Researcher: The surface this binder covers is a largely hydrophobic patch of helices, with charged residues at one edge, on a GYD domain-containing protein from Pseudomonadota. The binder is a 94-residue minibinder.

Target: MPLYLHQWRYKDEQIRQMLENEESSDRADVVRTAIEAFGGTLHGFYYAFGDCDGVAISEFPDETTALSCVMLIYGQGRIQTVRTSTLFTQQATLAAMRQAQDVLHPPQAGSHPSP

Starting binder: SDKKKRKLLAEVLEMMVNFFKKNYKYFKNNGTVYFGDDDDDDDDDDDVEEVTERFAAIFAAAFINILKKFGMKVSDETEKKIYEFFLDLFRKNQ

Structure prediction before any mutation:
């Protein structure tokens, strides 16, 4: 199933609530529960300091399901911005590169360049 | 153990209910606009309806999964009604 990288920033009011009276571990558990309800898997969930407040890796059956889950979570109004990117395994990427090389350099007798 | 799991499931269910109440306008503009409303260059209304049905099916399946995790038995007739409920929501928001 496809993998996705999520990078987000919380609204300032969400940060204040997390410091005052919410358990910080509940966010990962809520996100995992939502992802699982959509048939996905949460592979990692991390808080970050820098350009974003959090990073997660998810797995979903397709892009529309991933979008639906992200929109549900974003719709809680806790998140200022979220960016979701499709991830490819090294194996899938190498296979795609070989395919592109075959188009650019059609097969010849006796050899294929390795990437 | 089970109490924490049930609390988390209830929160996600509440998120789904509140999503359509609070983010009704947002989802109409964001989700539907990208798949439903950008069909001015699309030449097939069936494609727009197919996208709406796909979203309704995805949300209905997630909602049903939560109900089953609460220990509820969901008949085929109830599943159809849940799907039609979400389908109606997505259609009204177009």
């Amino acid at each position: 199933m496809p993998l996705y990288l999520h990078q987000w920033r919380y609204k300032d009011e969400q940060i204040r609530q997390m410091l005052e009276n919410e358990e910080s571990s509940d966010r990962a558990d809520v996100v995992r529960t939502a992802i699982e309800a959509f048939g996905g898997t949460l592979h990692g969930f991390y808080y970050a300091f820098g350009d974003c407040d959090g990073v997660a890796i998810s797995e979903f059956p397709d892009e529309t399901t991933a979008l639906s889950c992200v929109m549900l979570i974003y719709g809680q109004g806790r998140i200022q911005t979220v960016r979701t990117s499709t991830l490819f395994t090294q194996q899938a990427t190498l296979a795609a590169m070989r395919q592109a090389q075959d188009v650019l350099h059609p097969p010849q007798a006796g050899s294929h360049p390795s990437p | 153990s089970d109490k924490k799991k049930r609390k988390l499931l209830a929160e996600v269910l509440e998120m789904m209910v509140n999503f359509f109440k609070k983010n009704y306008k947002y989802f109409k503009n964001n989700g539907t606009v990208y798949f439903g409303d950008d069909d001015d260059d699309d030449d097939d209304d069936d494609d727009v309806e197919e996208v709406t049905e796909r979203f309704a099916a995805i949300f209905a399946a997630a909602f049903i999964n939560i109900l089953k995790k609460f220990g509820m038995k969901v008949s085929d007739e109830t599943e159809k009604k849940i799907y039609e409920f979400f389908l109606d929501l997505f259609r009204k928001n177009q």

Modeller: All structures and effects here are computed, by comparing predicted interfaces, and none is measured. Each design is judged against the reference, the best binder so far.

Researcher: Binder Y26, in helix 2, has no steady contact, while N65, in helix 4, hydrogen-bonds to the backbone of target A37. Evaluate the effect of Y26L/N65I on affinity.

Modeller: Predicted affinity drops sharply, with no reliable placement of the binder. Isoleucine's side chain cannot make that hydrogen bond, but either change could be responsible.

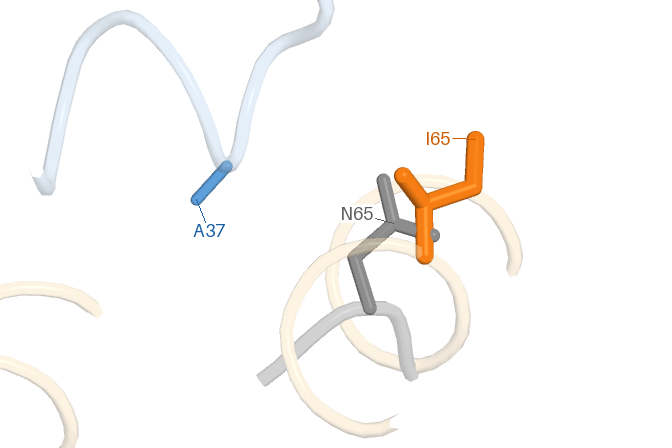
N65I near target A37, overlaid on the reference pose, with the old side chain gray, the new one orange and target residues blue. Dashes in these pictures mark polar contacts in a single prediction; only those that persist from model to model count as bonds in the text.

Researcher: Binder F19, in a loop, lies against target M71, L72 and G75. What's F19I likely to do to binding?

Modeller: Likely enhance it, so this becomes the reference. I19 keeps L72. Elsewhere, binder E11 gains a hydrogen bond to target Q76, Y24 reaches target Y74, and Y26 meets target L67. A smaller side chain may let its neighbours settle closer.

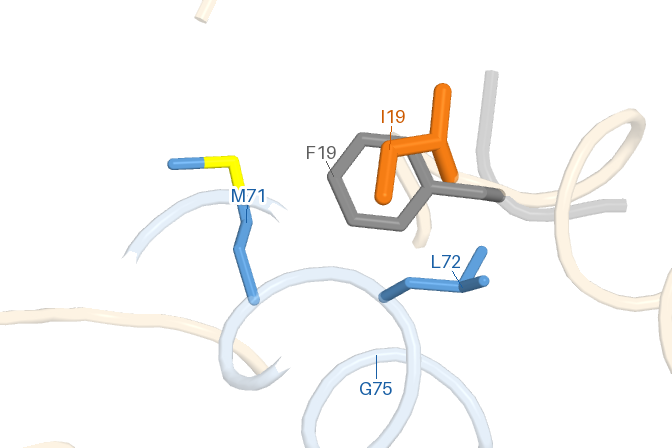
F19I with target M71, L72 and G75.

Researcher: Binder N23 is a loop residue without a lasting target contact. Does N23I reduce affinity?

Modeller: Yes, greatly, in the prediction, and the binding mode becomes uncertain. Contacts don't explain it; perhaps the loop needs a backbone shape that asparagine adopts more easily.

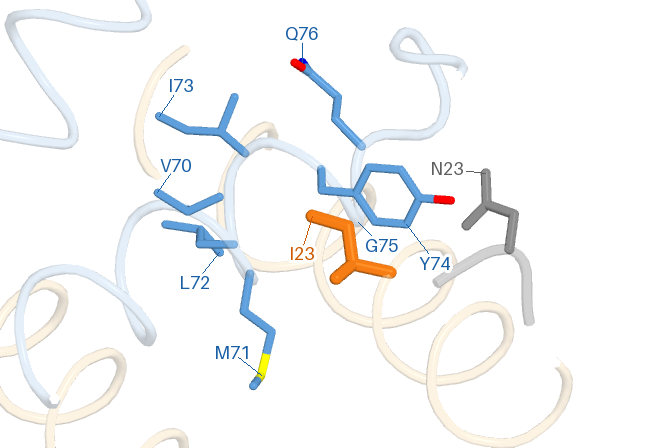
N23I overlaid on the reference pose, near target V70 through Q76.

Researcher: Binder A62, in helix 4, sits against target A37 and F38. Evaluate A62G.

Modeller: Computed affinity falls steeply, and no dependable complex emerges. Glycine removes the contacting methyl group and probably loosens the helix.

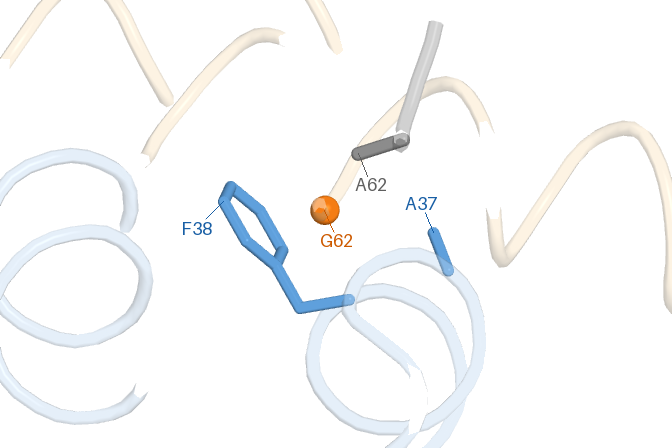
A62G overlaid on the reference pose, with target A37 and F38.

Researcher: Binder E11, in helix 1, forms a salt bridge with target R27, touches V30 and hydrogen-bonds to Q76. What's E11Y likely to do?

Modeller: Likely weaken binding severely, leaving the pose in doubt. Tyrosine gives up the charge and may be too bulky for this polar edge.

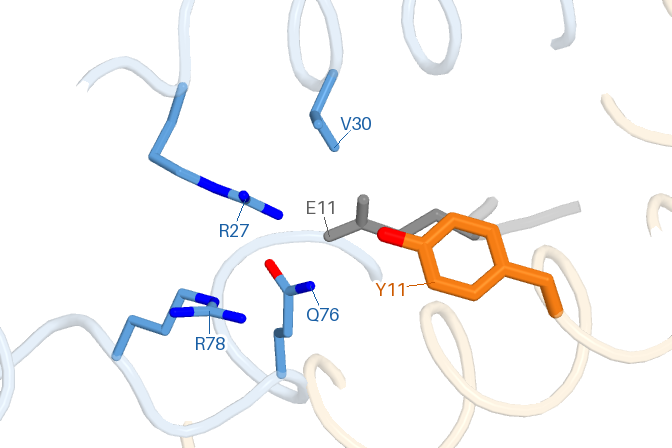
E11Y overlaid on the reference pose, with target R27, V30, Q76 and R78.

Researcher: Binder F59, in helix 4, contacts target F38, S68 and L72. Does F59V reduce affinity?

Modeller: Yes, a large loss is predicted, with no trustworthy docking. Valine probably cannot span the space that the ring fills between the target helices.

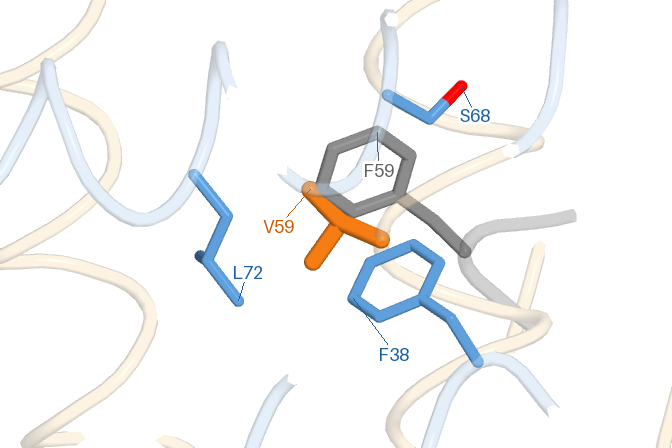
F59V overlaid on the reference pose, with target F38, S68 and L72.

Researcher: Binder M16, in helix 1, also rests on target F38 and L72. Evaluate M16E.

Modeller: Predicted affinity decreases greatly, and the binder finds no convincing position. Burying a carboxylate against these hydrophobic residues would be costly.

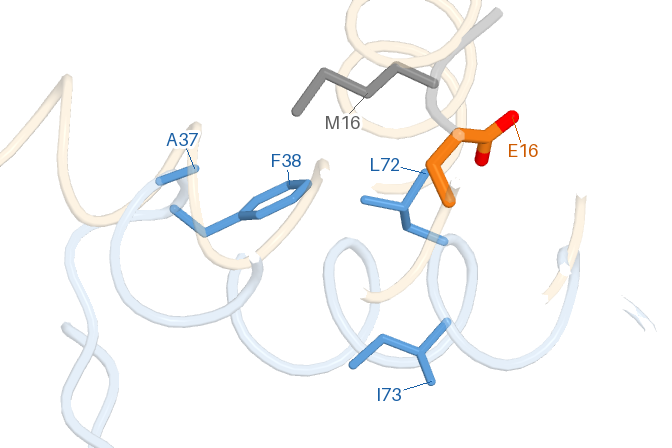
M16E overlaid on the reference pose, with target A37, F38, L72 and I73.

Researcher: Binder Y26 now contacts target L67. What's Y26F likely to do?

Modeller: Likely strengthen binding, and it is carried forward. F26 only grazes L67, and binder F55 loses target S68, so contacts don't explain the gain. Keeping the ring while shedding its hydroxyl may suit these nonpolar surroundings.

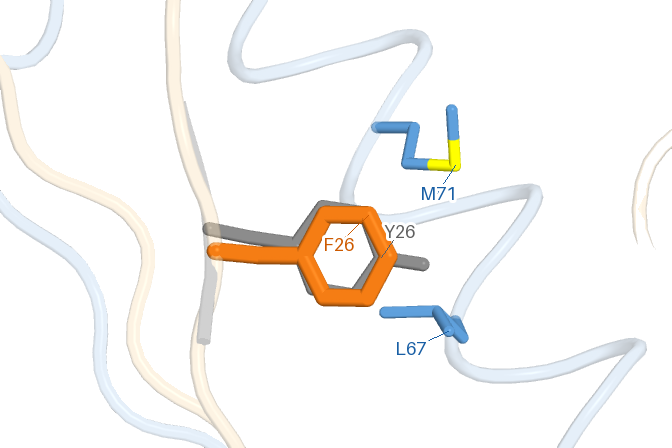
Y26F with target L67 and M71.

Researcher: Binder L8, in helix 1, lies across target D29, V30 and T33. Does L8P reduce affinity?

Modeller: Yes, heavily, by prediction, and the pose is unresolved. Proline has no backbone amide hydrogen, so it probably disrupts the helix as well as removing leucine's contacts.

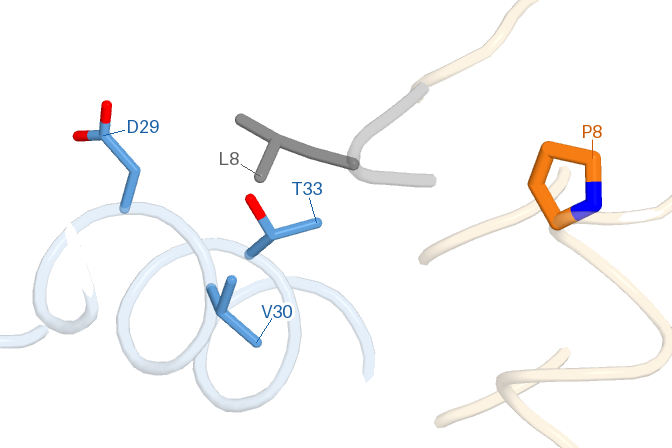
L8P overlaid on the reference pose, with target D29, V30 and T33.

Researcher: In the current reference, binder I19 touches target M71 and L72. Evaluate I19L.

Modeller: Modelled affinity decreases markedly. L19 retains only L72, and binder F35 loses a backbone hydrogen bond with target V82. Leucine is the same size as isoleucine, so shape seems to matter: branching close to the backbone may set this loop better than leucine or phenylalanine does.

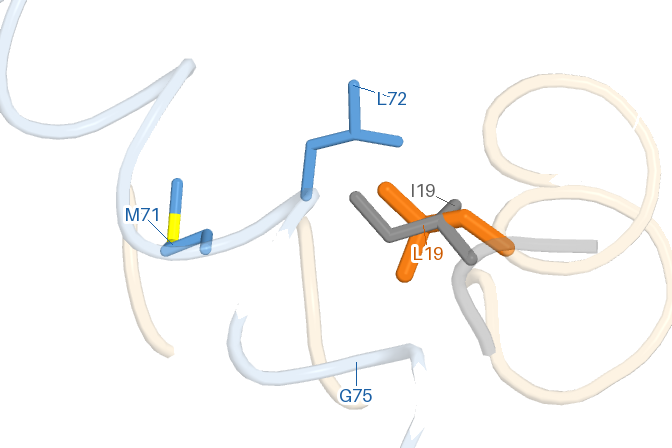
I19L with target M71, L72 and G75.

Researcher: Binder M15, in helix 1, reaches target L72, I73 and Q76. What's M15E likely to do?

Modeller: Likely diminish binding greatly; no credible arrangement appears. As at binder position 16, a charge is probably a poor match for the mostly nonpolar surface beneath.

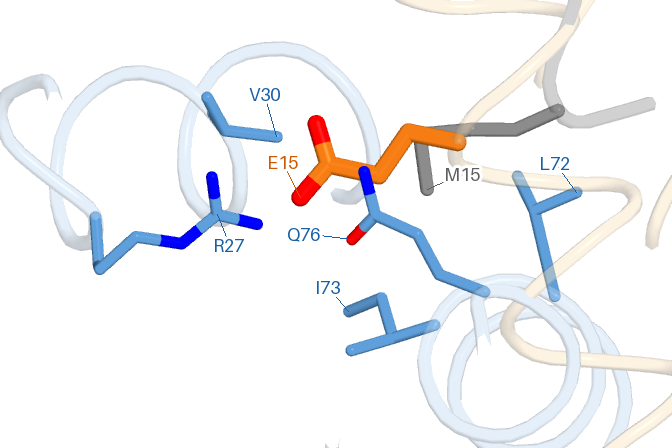
M15E overlaid on the reference pose, with target R27, V30, L72, I73 and Q76.

Researcher: Binder I19 meets target M71 and L72, and A62 meets target A37 and F38. Does I19S/A62M reduce affinity?

Modeller: Yes, the predicted loss is large and the placement unreliable. Serine may leave a gap and methionine may crowd a tight spot, but their effects can't be separated.

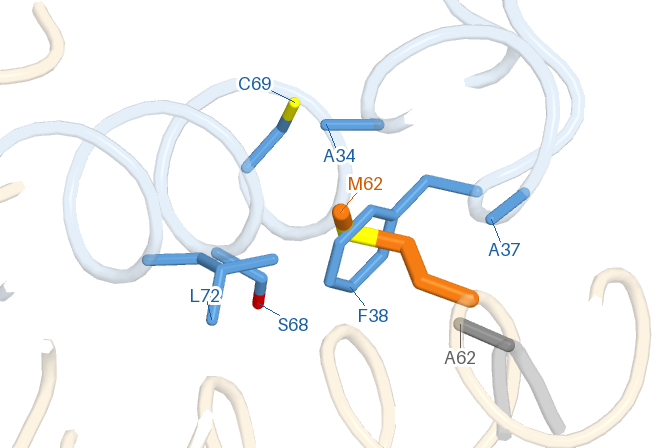
A62M overlaid on the reference pose, with nearby target residues including A34, A37, F38 and L72.

Researcher: Binder F90, in helix 5, just brushes target M71. Evaluate F90W.

Modeller: Expected affinity falls sharply, without a well-defined complex. So light a contact hardly explains that; the larger ring may disturb the binder's own core.

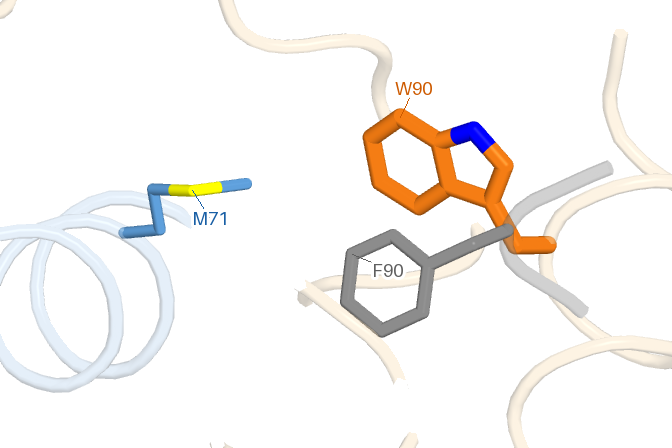
F90W overlaid on the reference pose, with target M71.

Researcher: Binder F55, in helix 4, covers target T64, L67 and M71. What's F55I likely to do?

Modeller: Likely diminish binding substantially. I55 merely skims target S68. Binder F26 gains target Y74 and F27 gains M71, but binder Y24 loses Y74, and F35 loses both. The broad ring seems to support the packing around it.

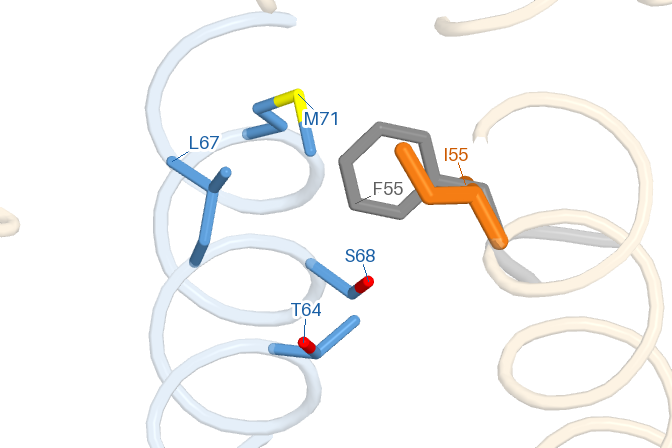
F55I with target T64, L67, S68 and M71.

Researcher: Binder F35, in helix 3, contacts target L67, V70, M71, Y74 and V82, with a backbone hydrogen bond to V82. Does F35A reduce affinity?

Modeller: Yes, considerably, as modelled. A35 holds no steady contact and the binder shifts. Binder R54 gains a salt bridge with target D62, but I19 loses target M71, Y24 loses target Y74, and V33 loses a backbone hydrogen bond with target T84. The ring probably anchors this side of the reference.

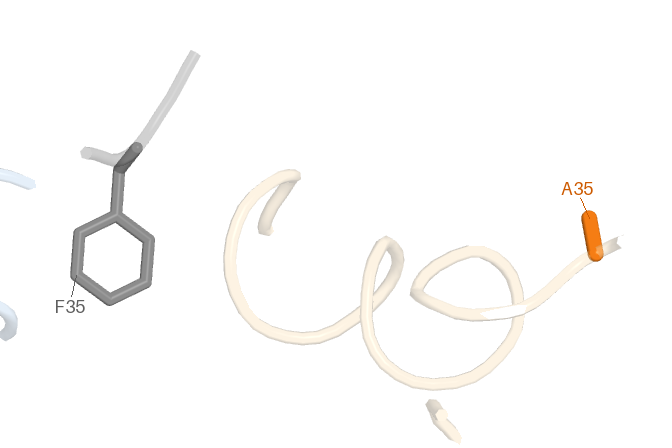
F35A, with the old binder overlaid on the new pose and no target residue close enough to draw.

Researcher: Binder L9, in helix 1, touches target T33, and F35 has the contacts just described. Evaluate L9K/F35L.

Modeller: Predicted affinity decreases greatly, and the pose can't be trusted. Lysine adds charge at a packing position and leucine is smaller than the ring, but neither can be singled out.

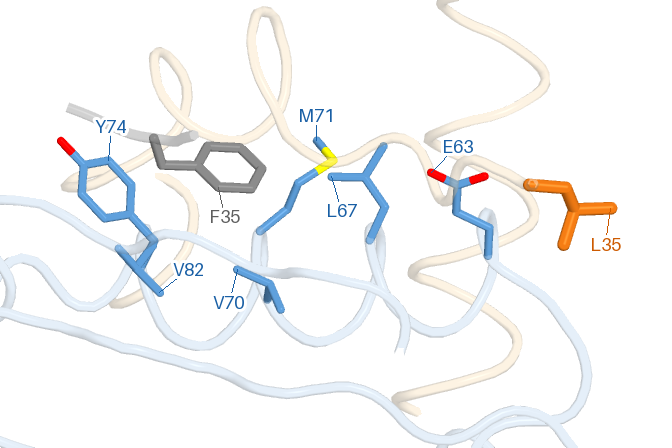
F35L overlaid on the reference pose, with target residues including L67, V70, M71, Y74 and V82.

Researcher: Binder Y24, in a loop, leans on target M71 and Y74, while R54, in helix 4, touches and hydrogen-bonds to target T64. What's Y24H/R54K likely to do?

Modeller: Likely enhance binding, making this the reference. H24 has no steady contact, and K54 stays against T64 without the hydrogen bond. These losses don't explain the gain, and neither change can be credited alone.

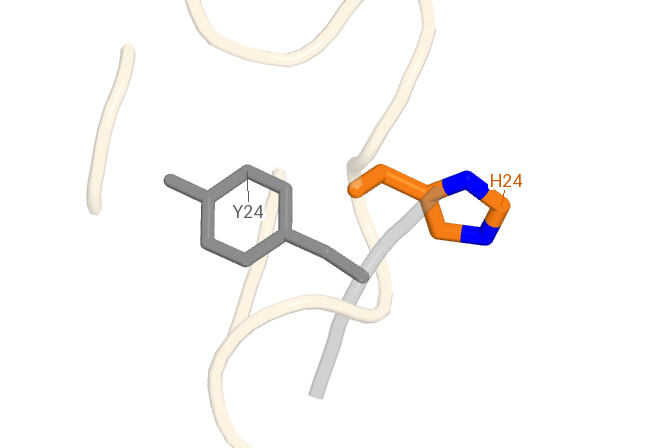
Y24H, with the old binder overlaid on the new pose and no target residue close enough to draw.

Researcher: Which design is best overall?

Modeller: The one carrying F19I/Y24H/Y26F/R54K. It is predicted to bind far better than the start, with a confidently modelled interface.

Final binder: SDKKKRKLLAEVLEMMVNIFKKNHKFFKNNGTVYFGDDDDDDDDDDDVEEVTEKFAAIFAAAFINILKKFGMKVSDETEKKIYEFFLDLFRKNQ

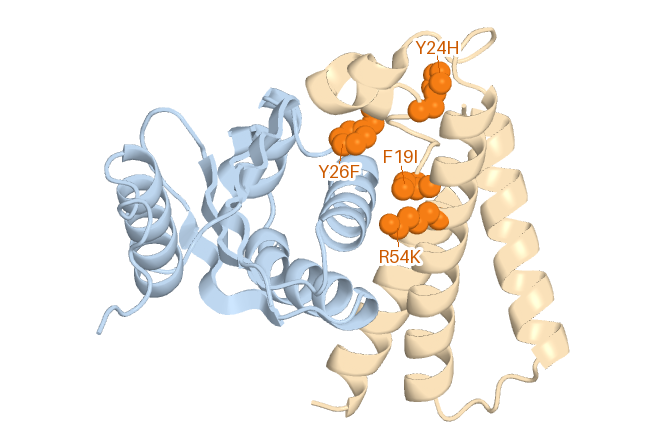
The final complex, with the target pale blue, the binder pale orange and side chains that differ from the start as orange spheres.

Researcher: What does this target want from a binder?

Modeller: The predictions favor closely fitted hydrophobic side chains. Binder L8, L9 and V12 cover the target around T33, while M15, M16 and F59 converge on target L72. Binder F55 lays its ring over target T64, L67 and M71, and I58, the small A62 and I66 cover the stretch around target A37 and F38.

Near target M71, they favor isoleucine at binder position 19 and phenylalanine at 26, which in the final complex joins binder F27 on M71 and also reaches target Y74. Phenylalanine is worth keeping at binder position 35, though it is not among the final contacts.

Polar groups fit at the rim: binder K4 pairs with target D29, E11 hydrogen-bonds to target Q76, and N65 to the backbone of target A37. The predictions argue against charges at binder 15 or 16, smaller replacements for the rings at 35, 55 and 59, and proline or glycine in the contacting helices. Even with little or no target contact, binder N23 and F90 are best not swapped for isoleucine and tryptophan.